A minibinder against the Aliikangiella UPF0102 protein FLL46_02755

We begin with a helical minibinder of 93 residues, lying across the N-terminal helices and loops of FLL46_02755, a UPF0102 protein from Aliikangiella, and reaching a loop and strand near its C-terminus. Nothing here has been assayed: every structure and every effect on binding is a model's prediction.

The target: MSNKISWNLSLPISIRHDELRELGLELFSKVNKREFGFQLESFACTQLKKSQCLIVENNFQCKLGEIDIIARDGQTLIFVEVRYRKQSSYGGAVASVDLRKQKKIIQTASFYLQQKKLTNKVSCRFDVFAIEGSAERLSYNWIKNAFTA

The starting design: GELTMEEQLEFFPDQYIYVKRQIKKIMSKIFSIKEFQKKYLNPKGEKYTEEEARAAFKVYLEDFRSRAEENKDDFLMSAVYSGIIEALENSLA

Folding the sequences together gives this model.
Amino acid sequence: MSNKISWNLSLPISIRHDELRELGLELFSKVNKREFGFQLESFACTQLKKSQCLIVENNFQCKLGEIDIIARDGQTLIFVEVRYRKQSSYGGAVASVDLRKQKKIIQTASFYLQQKKLTNKVSCRFDVFAIEGSAERLSYNWIKNAFTA
Amino acid sequence: GELTMEEQLEFFPDQYIYVKRQIKKIMSKIFSIKEFQKKYLNPKGEKYTEEEARAAFKVYLEDFRSRAEENKDDFLMSAVYSGIIEALENSLA
């Protein structure tokens, strides 16, 4: 007879997957939200680079507003707004940028072009890099030419 | 497109590390041989011996390794199960 420890497999500690998931989500929610925003922008930059874009500048700011990413897609200068939603609402609302925000981005881009002496000298485009999901699964949609000046 | 597990780890390492670390901290209190022996009785109604507690912890470790494999593409749960596994491994070391 083997000298095995023989005991009931009914062990006293039982922790369910859904209990652990709830705890994990609670802990995840305590991570700094500003760092998460920078991480999302970094991911967006990497996707732009994979698509052969050159990053010109990040987080351009002026008195008129701010632009998350300025990049070149070939000869086109693109102004990219990075957006995040934790969960899709019913109707799958696209990562739309409201009209006031669009106007600020356009004004900021115009200022940037003037500062660089590029006004009317370069093709421009306004893109939205939409990221959505939760801690266990993130997805993205790069919406080219999402709005126009 | 969907972010891969690899991409989520590359760009969101702080979230992964924080969750893993906190889970390990919590589970190290639960999965301590000494505390287990103090808190629970074996099926015969007697205190677990150290050998019996270690055998139980090996069963827990195999269960959580199986759950980790089943959830290897889930960013959050990979961090959670990795923390639990480390707590159990440290306790058995």

The binder's Gly1 and Leu3 form backbone hydrogen bonds with target Tyr140 and Leu138, while its Phe11 and Phe12 rest on the target helix carrying Phe43. Its second helix covers target Leu23, Leu27 and Phe28, its middle cradles target Leu11 to Ile15, and its fifth helix lies over target Leu20. We compare each mutant with the incumbent, the best design so far, and keep mutations only when they improve on it.

For M27L+E51L, the predicted binding outlook is neutral. Leucine at binder position 27 only grazes target Ile15, where methionine rested, and position 51 lets go of target Ile5. Binder Phe31 now reaches Ile15, which may compensate. The starting design stays.

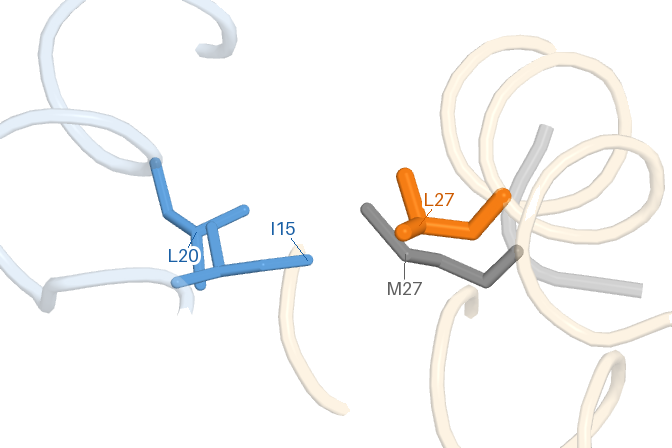
M27L beside target Ile15 and Leu20, with the old side chain gray, the new one orange and target residues blue. These views use one predicted model apiece and draw its polar contacts as dashes; the text counts only contacts that most of the models share.

The Q15E+D74N mutant is predicted to bind better, and becomes the incumbent. In the binder's second helix, Glu15 keeps glutamine's contacts with target Phe28, Val31 and Gln39. The binder's loop residue Asn74 now hydrogen bonds to target Glu136, and its Phe75 and Leu76 gain backbone bonds to that target loop, though its Gln8 loses one. Removing a negative charge beside Glu136 plausibly lets the chains approach, but neither mutation is tested alone.

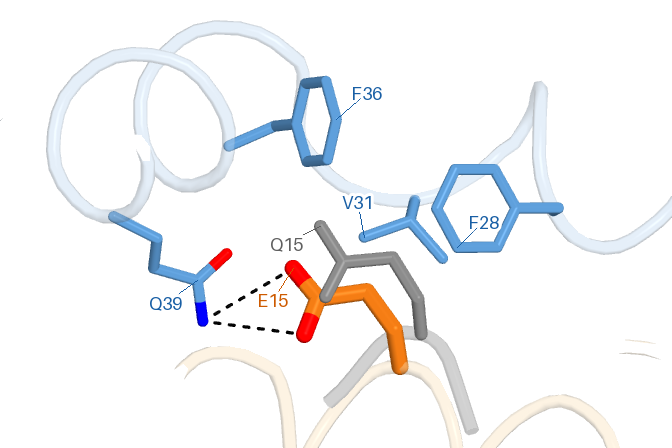
Q15E with target Phe28, Val31, Phe36 and Gln39.

Our model estimates that E2L+E7S diminishes binding. The two binder glutamates formed salt bridges with target Arg137 and Lys50, and neither replacement finds a lasting contact. The binder shifts and its N-terminal backbone bonds break, suggesting that these charges help hold that end in place.

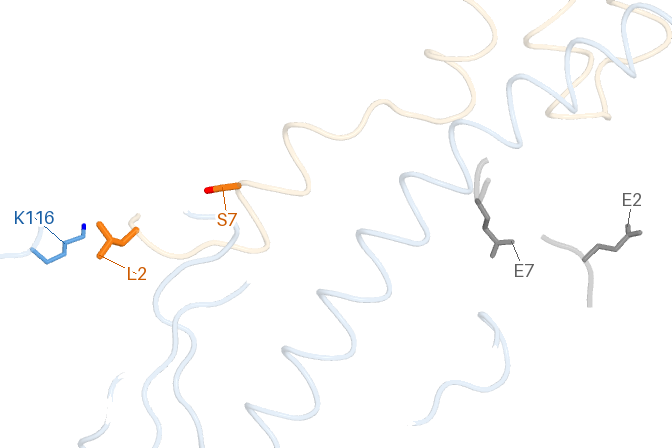
E2L+E7S with target Lys116, the old binder overlaid on the new pose.

In this binder, L3E+Y18M is expected to reduce binding. Binder Leu3 nestled against target Phe43 and Leu138 to Tyr140, a largely nonpolar site that probably suits a carboxylate poorly. Glutamate loses these contacts and the backbone bond, and the pose moves. Binder Met18 keeps target Val31 but gives up Leu27.

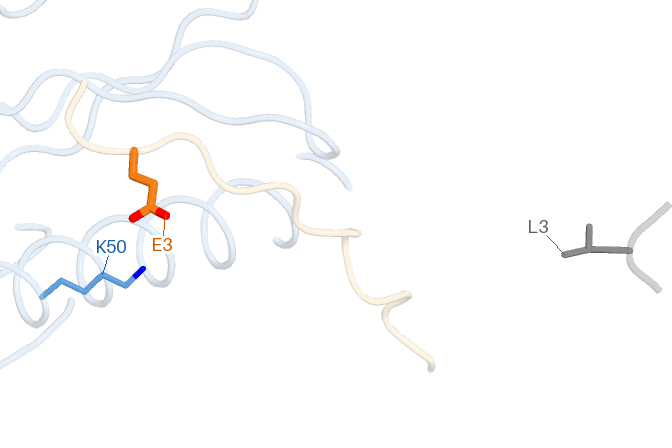
L3E with target Lys50, the old binder overlaid on the new pose.

Should Q8A+D14N be adopted, the model expects the target to be held more tightly, so both mutations join Q15E+D74N in the incumbent. Binder Ala8 gives up a hydrogen bond to the backbone of target Leu138, and binder Asn14 merely brushes target Glu35 and Gln39. Elsewhere, the binder's Glu15 reaches target Phe36, and its Tyr48 and Ala56 meet target Trp7. Relief of repulsion between the old aspartate and Glu35 is one possible explanation, though the two mutations cannot be separated.

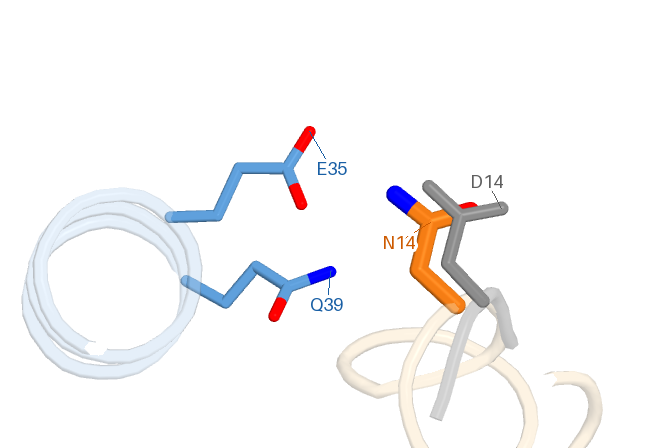
D14N beside target Glu35 and Gln39.

For F11L+Y60F, the computed binding outlook is strongly negative. Leucine at binder position 11 keeps target Phe43 but trades Ser42 and Thr46 for Gln39 and Leu40, which binder Phe12 loses. Binder Phe60 still lies against target Leu11 and Ile13, but has no hydroxyl to bond with the Ile13 backbone. Either the missing ring or the missing hydroxyl could be costly.

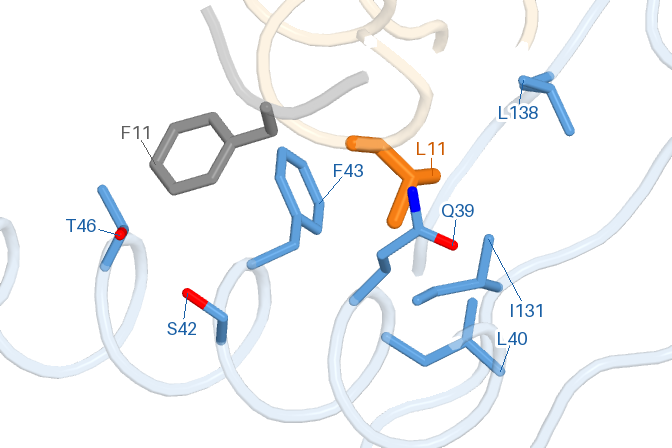
F11L among target Gln39, Leu40, Ser42, Phe43 and Thr46.

The L3E+E52N mutant is predicted to bind far worse. The binder repositions, with its Glu3 ending up against target Phe36, Leu40, Arg83 and Tyr84, and the bonds to target Tyr140 and Lys50 disappear. Binder position 52 gives up only faint contacts, so suspicion again falls on the charge at position 3.

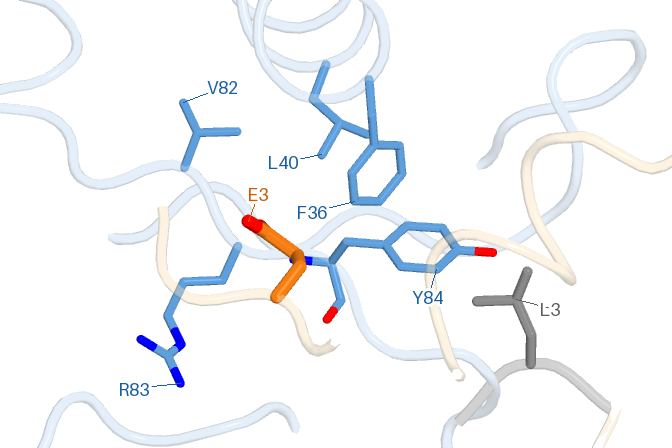
L3E with target Phe36, Leu40, Arg83 and Tyr84, the old binder overlaid on the new pose.

Our model estimates that L3D+M27Q greatly diminishes binding. Binder Asp3 finds no stable partner, and both N-terminal backbone bonds go. Binder Gln27 only skims target Ile15, Leu20 and Leu23. Each mutation puts a polar group where a greasy one served, which likely explains the loss.

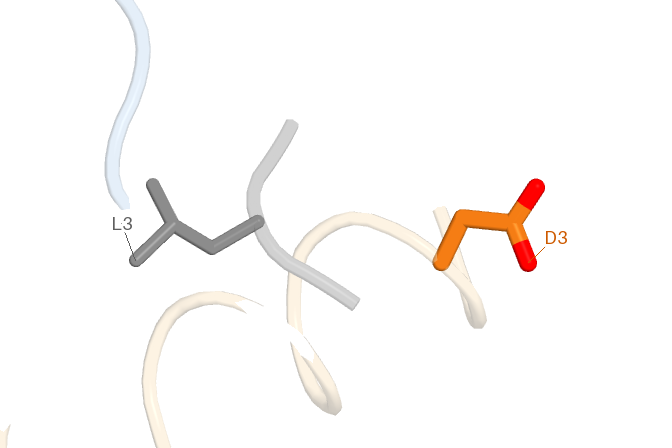
L3D, with the old binder overlaid on the new pose and no target residue near enough to draw.

In this binder, N14D+F75T sharply reduces predicted binding. Restoring aspartate at binder position 14 removes the light contacts with target Glu35 and Gln39, consistent with charge repulsion. At the start of the binder's fifth helix, Thr75 loses the backbone bond to target Glu136, perhaps because a branched side chain favors a different backbone shape.

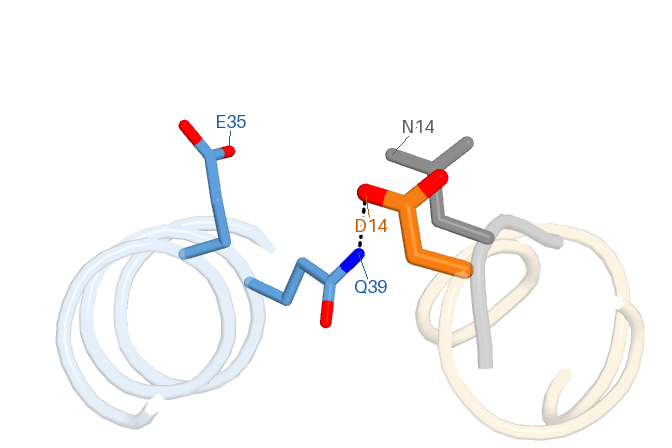
N14D beside target Glu35 and Gln39.

Should E7H+F11N be adopted, we expect the target to be held far more weakly. In the binder's first helix, His7 loses the salt bridge to target Lys50 and the contact with Phe43. Binder Asn11 still meets Phe43, but no longer Ser42 or Thr46. A small amide is probably a poor substitute for a broad ring on this helix face.

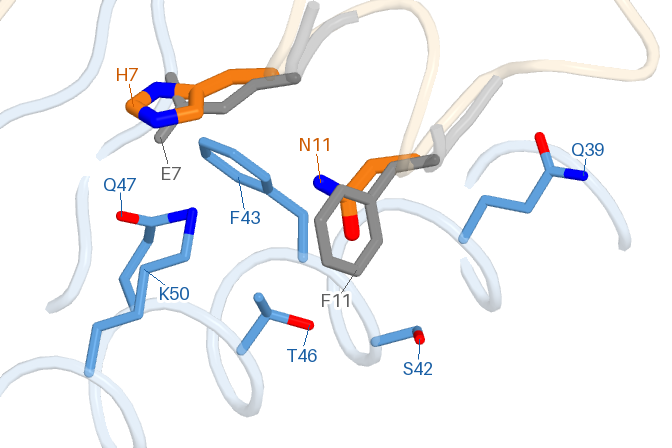
E7H+F11N facing target Ser42, Phe43, Thr46 and Lys50.

The modelled binding outlook for F12Y+L76F is strongly negative. Binder Phe12 sat among target Phe36, Gln39, Leu40 and Leu138, and tyrosine holds none of them, perhaps because the pocket cannot accommodate a hydroxyl. The bulkier binder Phe76 stays against target Gly24, Leu25 and Phe28 and reaches Arg21, but loses the backbone bond to Ala135.

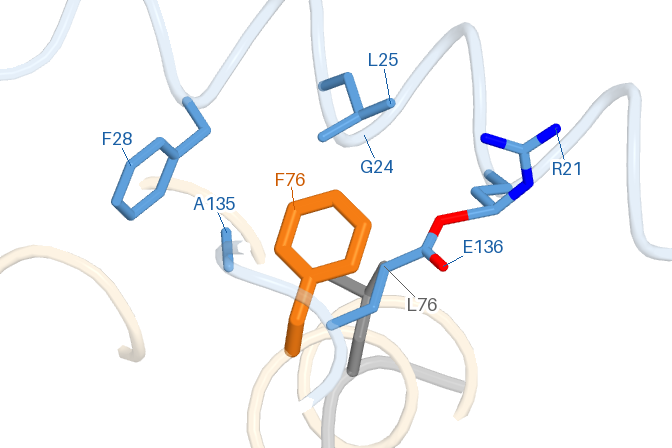
L76F among target Arg21, Gly24, Leu25, Phe28, Ala135 and Glu136.

The R67L+Y81F mutant binds worse, by the model's reckoning. Binder Arg67 donated a hydrogen bond to the backbone of target Ile15, and binder Tyr81 bonded to target His17. Neither replacement side chain can do so, and Phe81 keeps only a light touch on target His17 and Leu20. This patch appears to want polar partners as well as nonpolar cover.

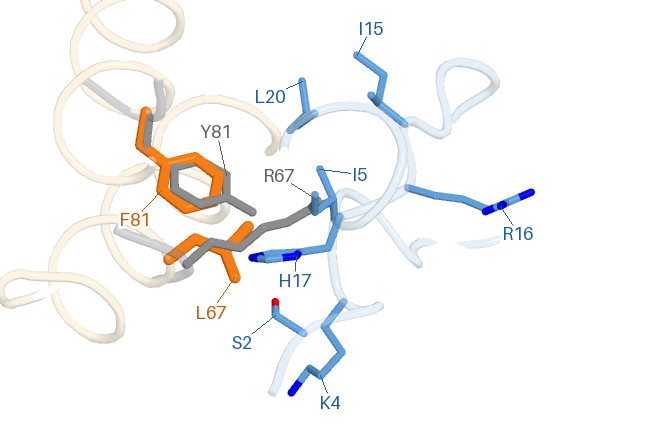
R67L+Y81F with target Ile15, Arg16, His17 and Leu20.

Our model estimates that P13A+F31V weakens binding greatly. From a binder loop, Phe31 reached target Ile13 and Ile15, and valine seems too short to do so. Binder Pro13 hardly met target Gln39, but it may have shaped the nearby backbone, since the binder's Phe11 and Phe12 both change contacts.

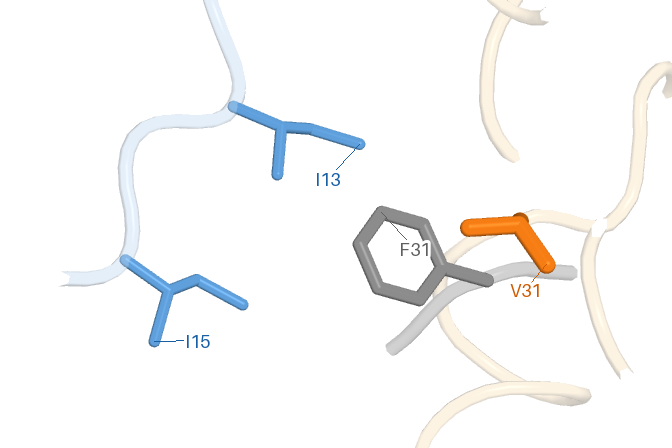
F31V beside target Ile13 and Ile15.

In this binder, E15R+N74S is predicted to cut binding severely. Binder Arg15 keeps the nonpolar contacts but exchanges the hydrogen bond to target Gln39 for one to the Phe28 backbone. Binder Ser74 loses its bond to target Glu136, and the flanking Asp73 and Phe75 lose their backbone bonds to that target loop. The loosened loop could account for much of the drop, though Arg15 may share the blame.

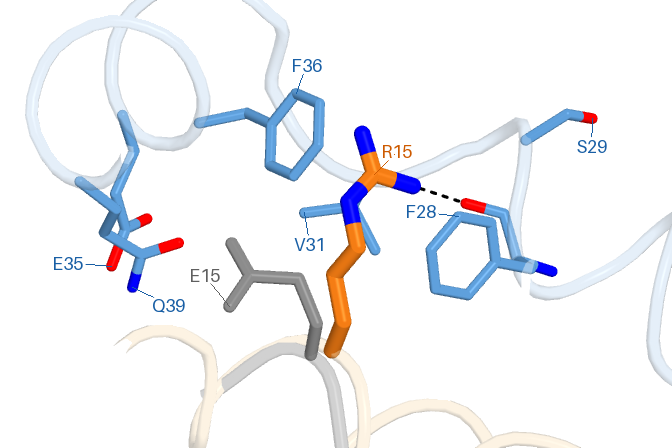
E15R with target Phe28, Val31, Phe36 and Gln39.

Should P43I+N74R be adopted, the predicted hold on the target is about as tight, so the incumbent stays. Binder Arg74 makes a salt bridge with target Glu136 but comes close to the positive Arg137, effects that may offset each other. In another binder loop, Ile43 leaves target Trp7 and just brushes Ser10.

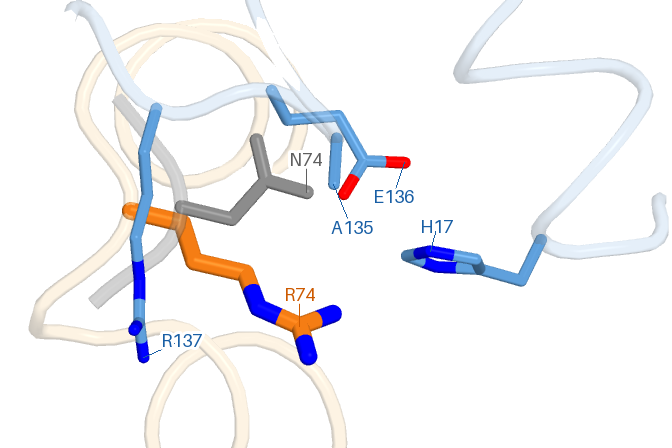
N74R with target His17, Ala135, Glu136 and Arg137.

For L3Y+F31M, the predicted binding outlook is strongly negative. Binder Tyr3 still touches target Phe43 and Leu138, but loses Ser139 and the backbone bond to Leu138. Binder Met31 keeps target Ile13 but not Ile15, and binder Ile30 slips off Ile13. Both replacements offer plenty of nonpolar surface, so shape probably matters too.

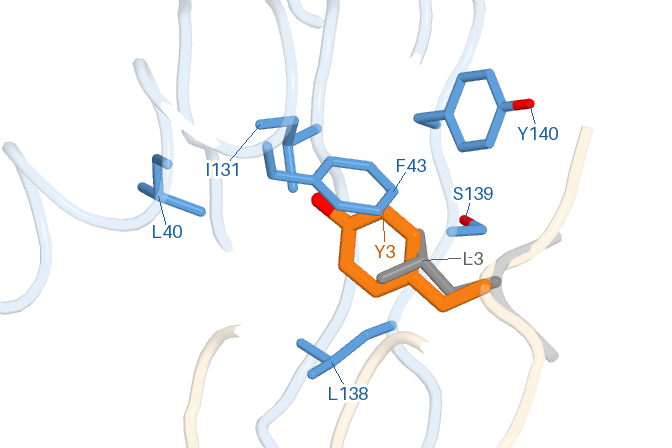
L3Y among target Phe43, Leu138, Ser139 and Tyr140.

The F11K+E52Q mutant is computed to bind far worse. Binder Lys11 retains none of the ring's contacts with target Ser42, Phe43 and Thr46, while binder Gln52 settles against target Trp7. Exchanging a flat ring for a flexible, charged chain looks the likelier cause.

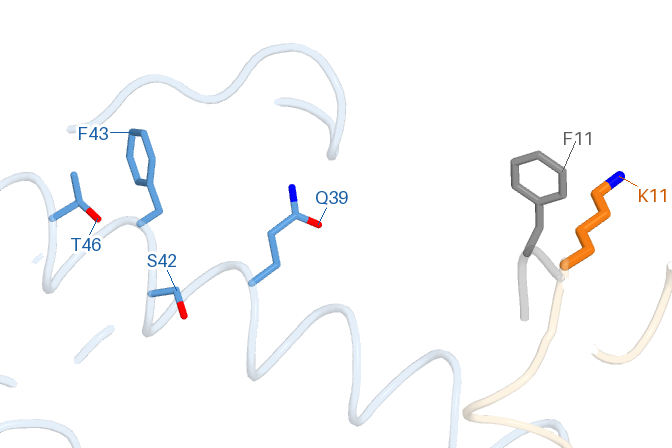
F11K facing target Gln39, Ser42, Phe43 and Thr46.

Our model estimates that Y18M+D73N leaves binding about unchanged, and the incumbent stands. Binder Met18 covers target Val31 as tyrosine did, and binder Asn73 preserves the backbone hydrogen bond to target Arg137. This tolerance suggests that L3E was the problem in the earlier L3E+Y18M mutant.

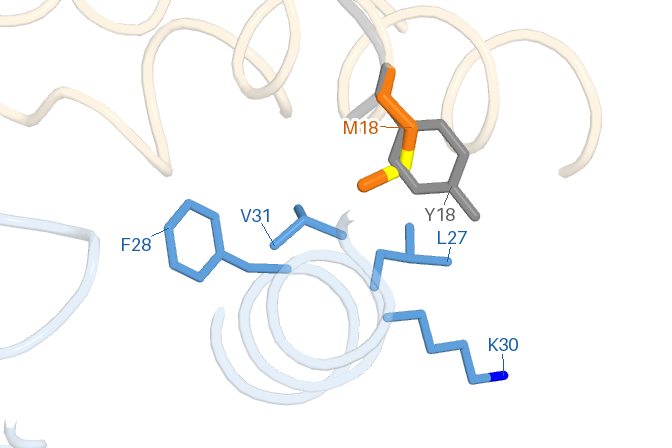
Y18M with target Leu27, Phe28, Lys30 and Val31.

The best design overall therefore carries Q8A+D14N+Q15E+D74N, and is predicted to bind far better than the start.

Its sequence: GELTMEEALEFFPNEYIYVKRQIKKIMSKIFSIKEFQKKYLNPKGEKYTEEEARAAFKVYLEDFRSRAEENKDNFLMSAVYSGIIEALENSLA

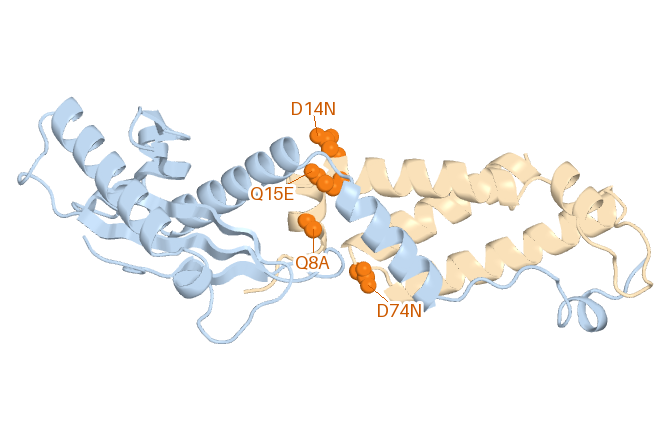
The final complex, with the target pale blue, the binder pale orange and the side chains that differ from the start as orange spheres.

So what does this target want? The mutations came in pairs, so we can only infer each position's role. The predictions favor closely fitted nonpolar side chains on the binder: leucine at 3 against target Phe43 and Leu138, phenylalanines at 11 and 12 along the target helix from Phe36 to Thr46, phenylalanine at 31 over target Ile13 and Ile15, and leucine at 76 beside target Phe28.

Around these, they favor binder glutamates at 2 and 7 for target Arg137 and Lys50, and hydrogen bonds from binder Glu15, Tyr60, Arg67 and Tyr81 to target Gln39, the Ile13 and Ile15 backbones, and His17. Near the target's acidic Glu35 and Glu136, they prefer asparagine to aspartate at binder positions 14 and 74, with arginine also tolerated at 74. They argue against acids or a bulky ring at binder position 3, smaller or polar replacements for the buried phenylalanines, and changes that break the backbone pairing with target Ala135 to Tyr140.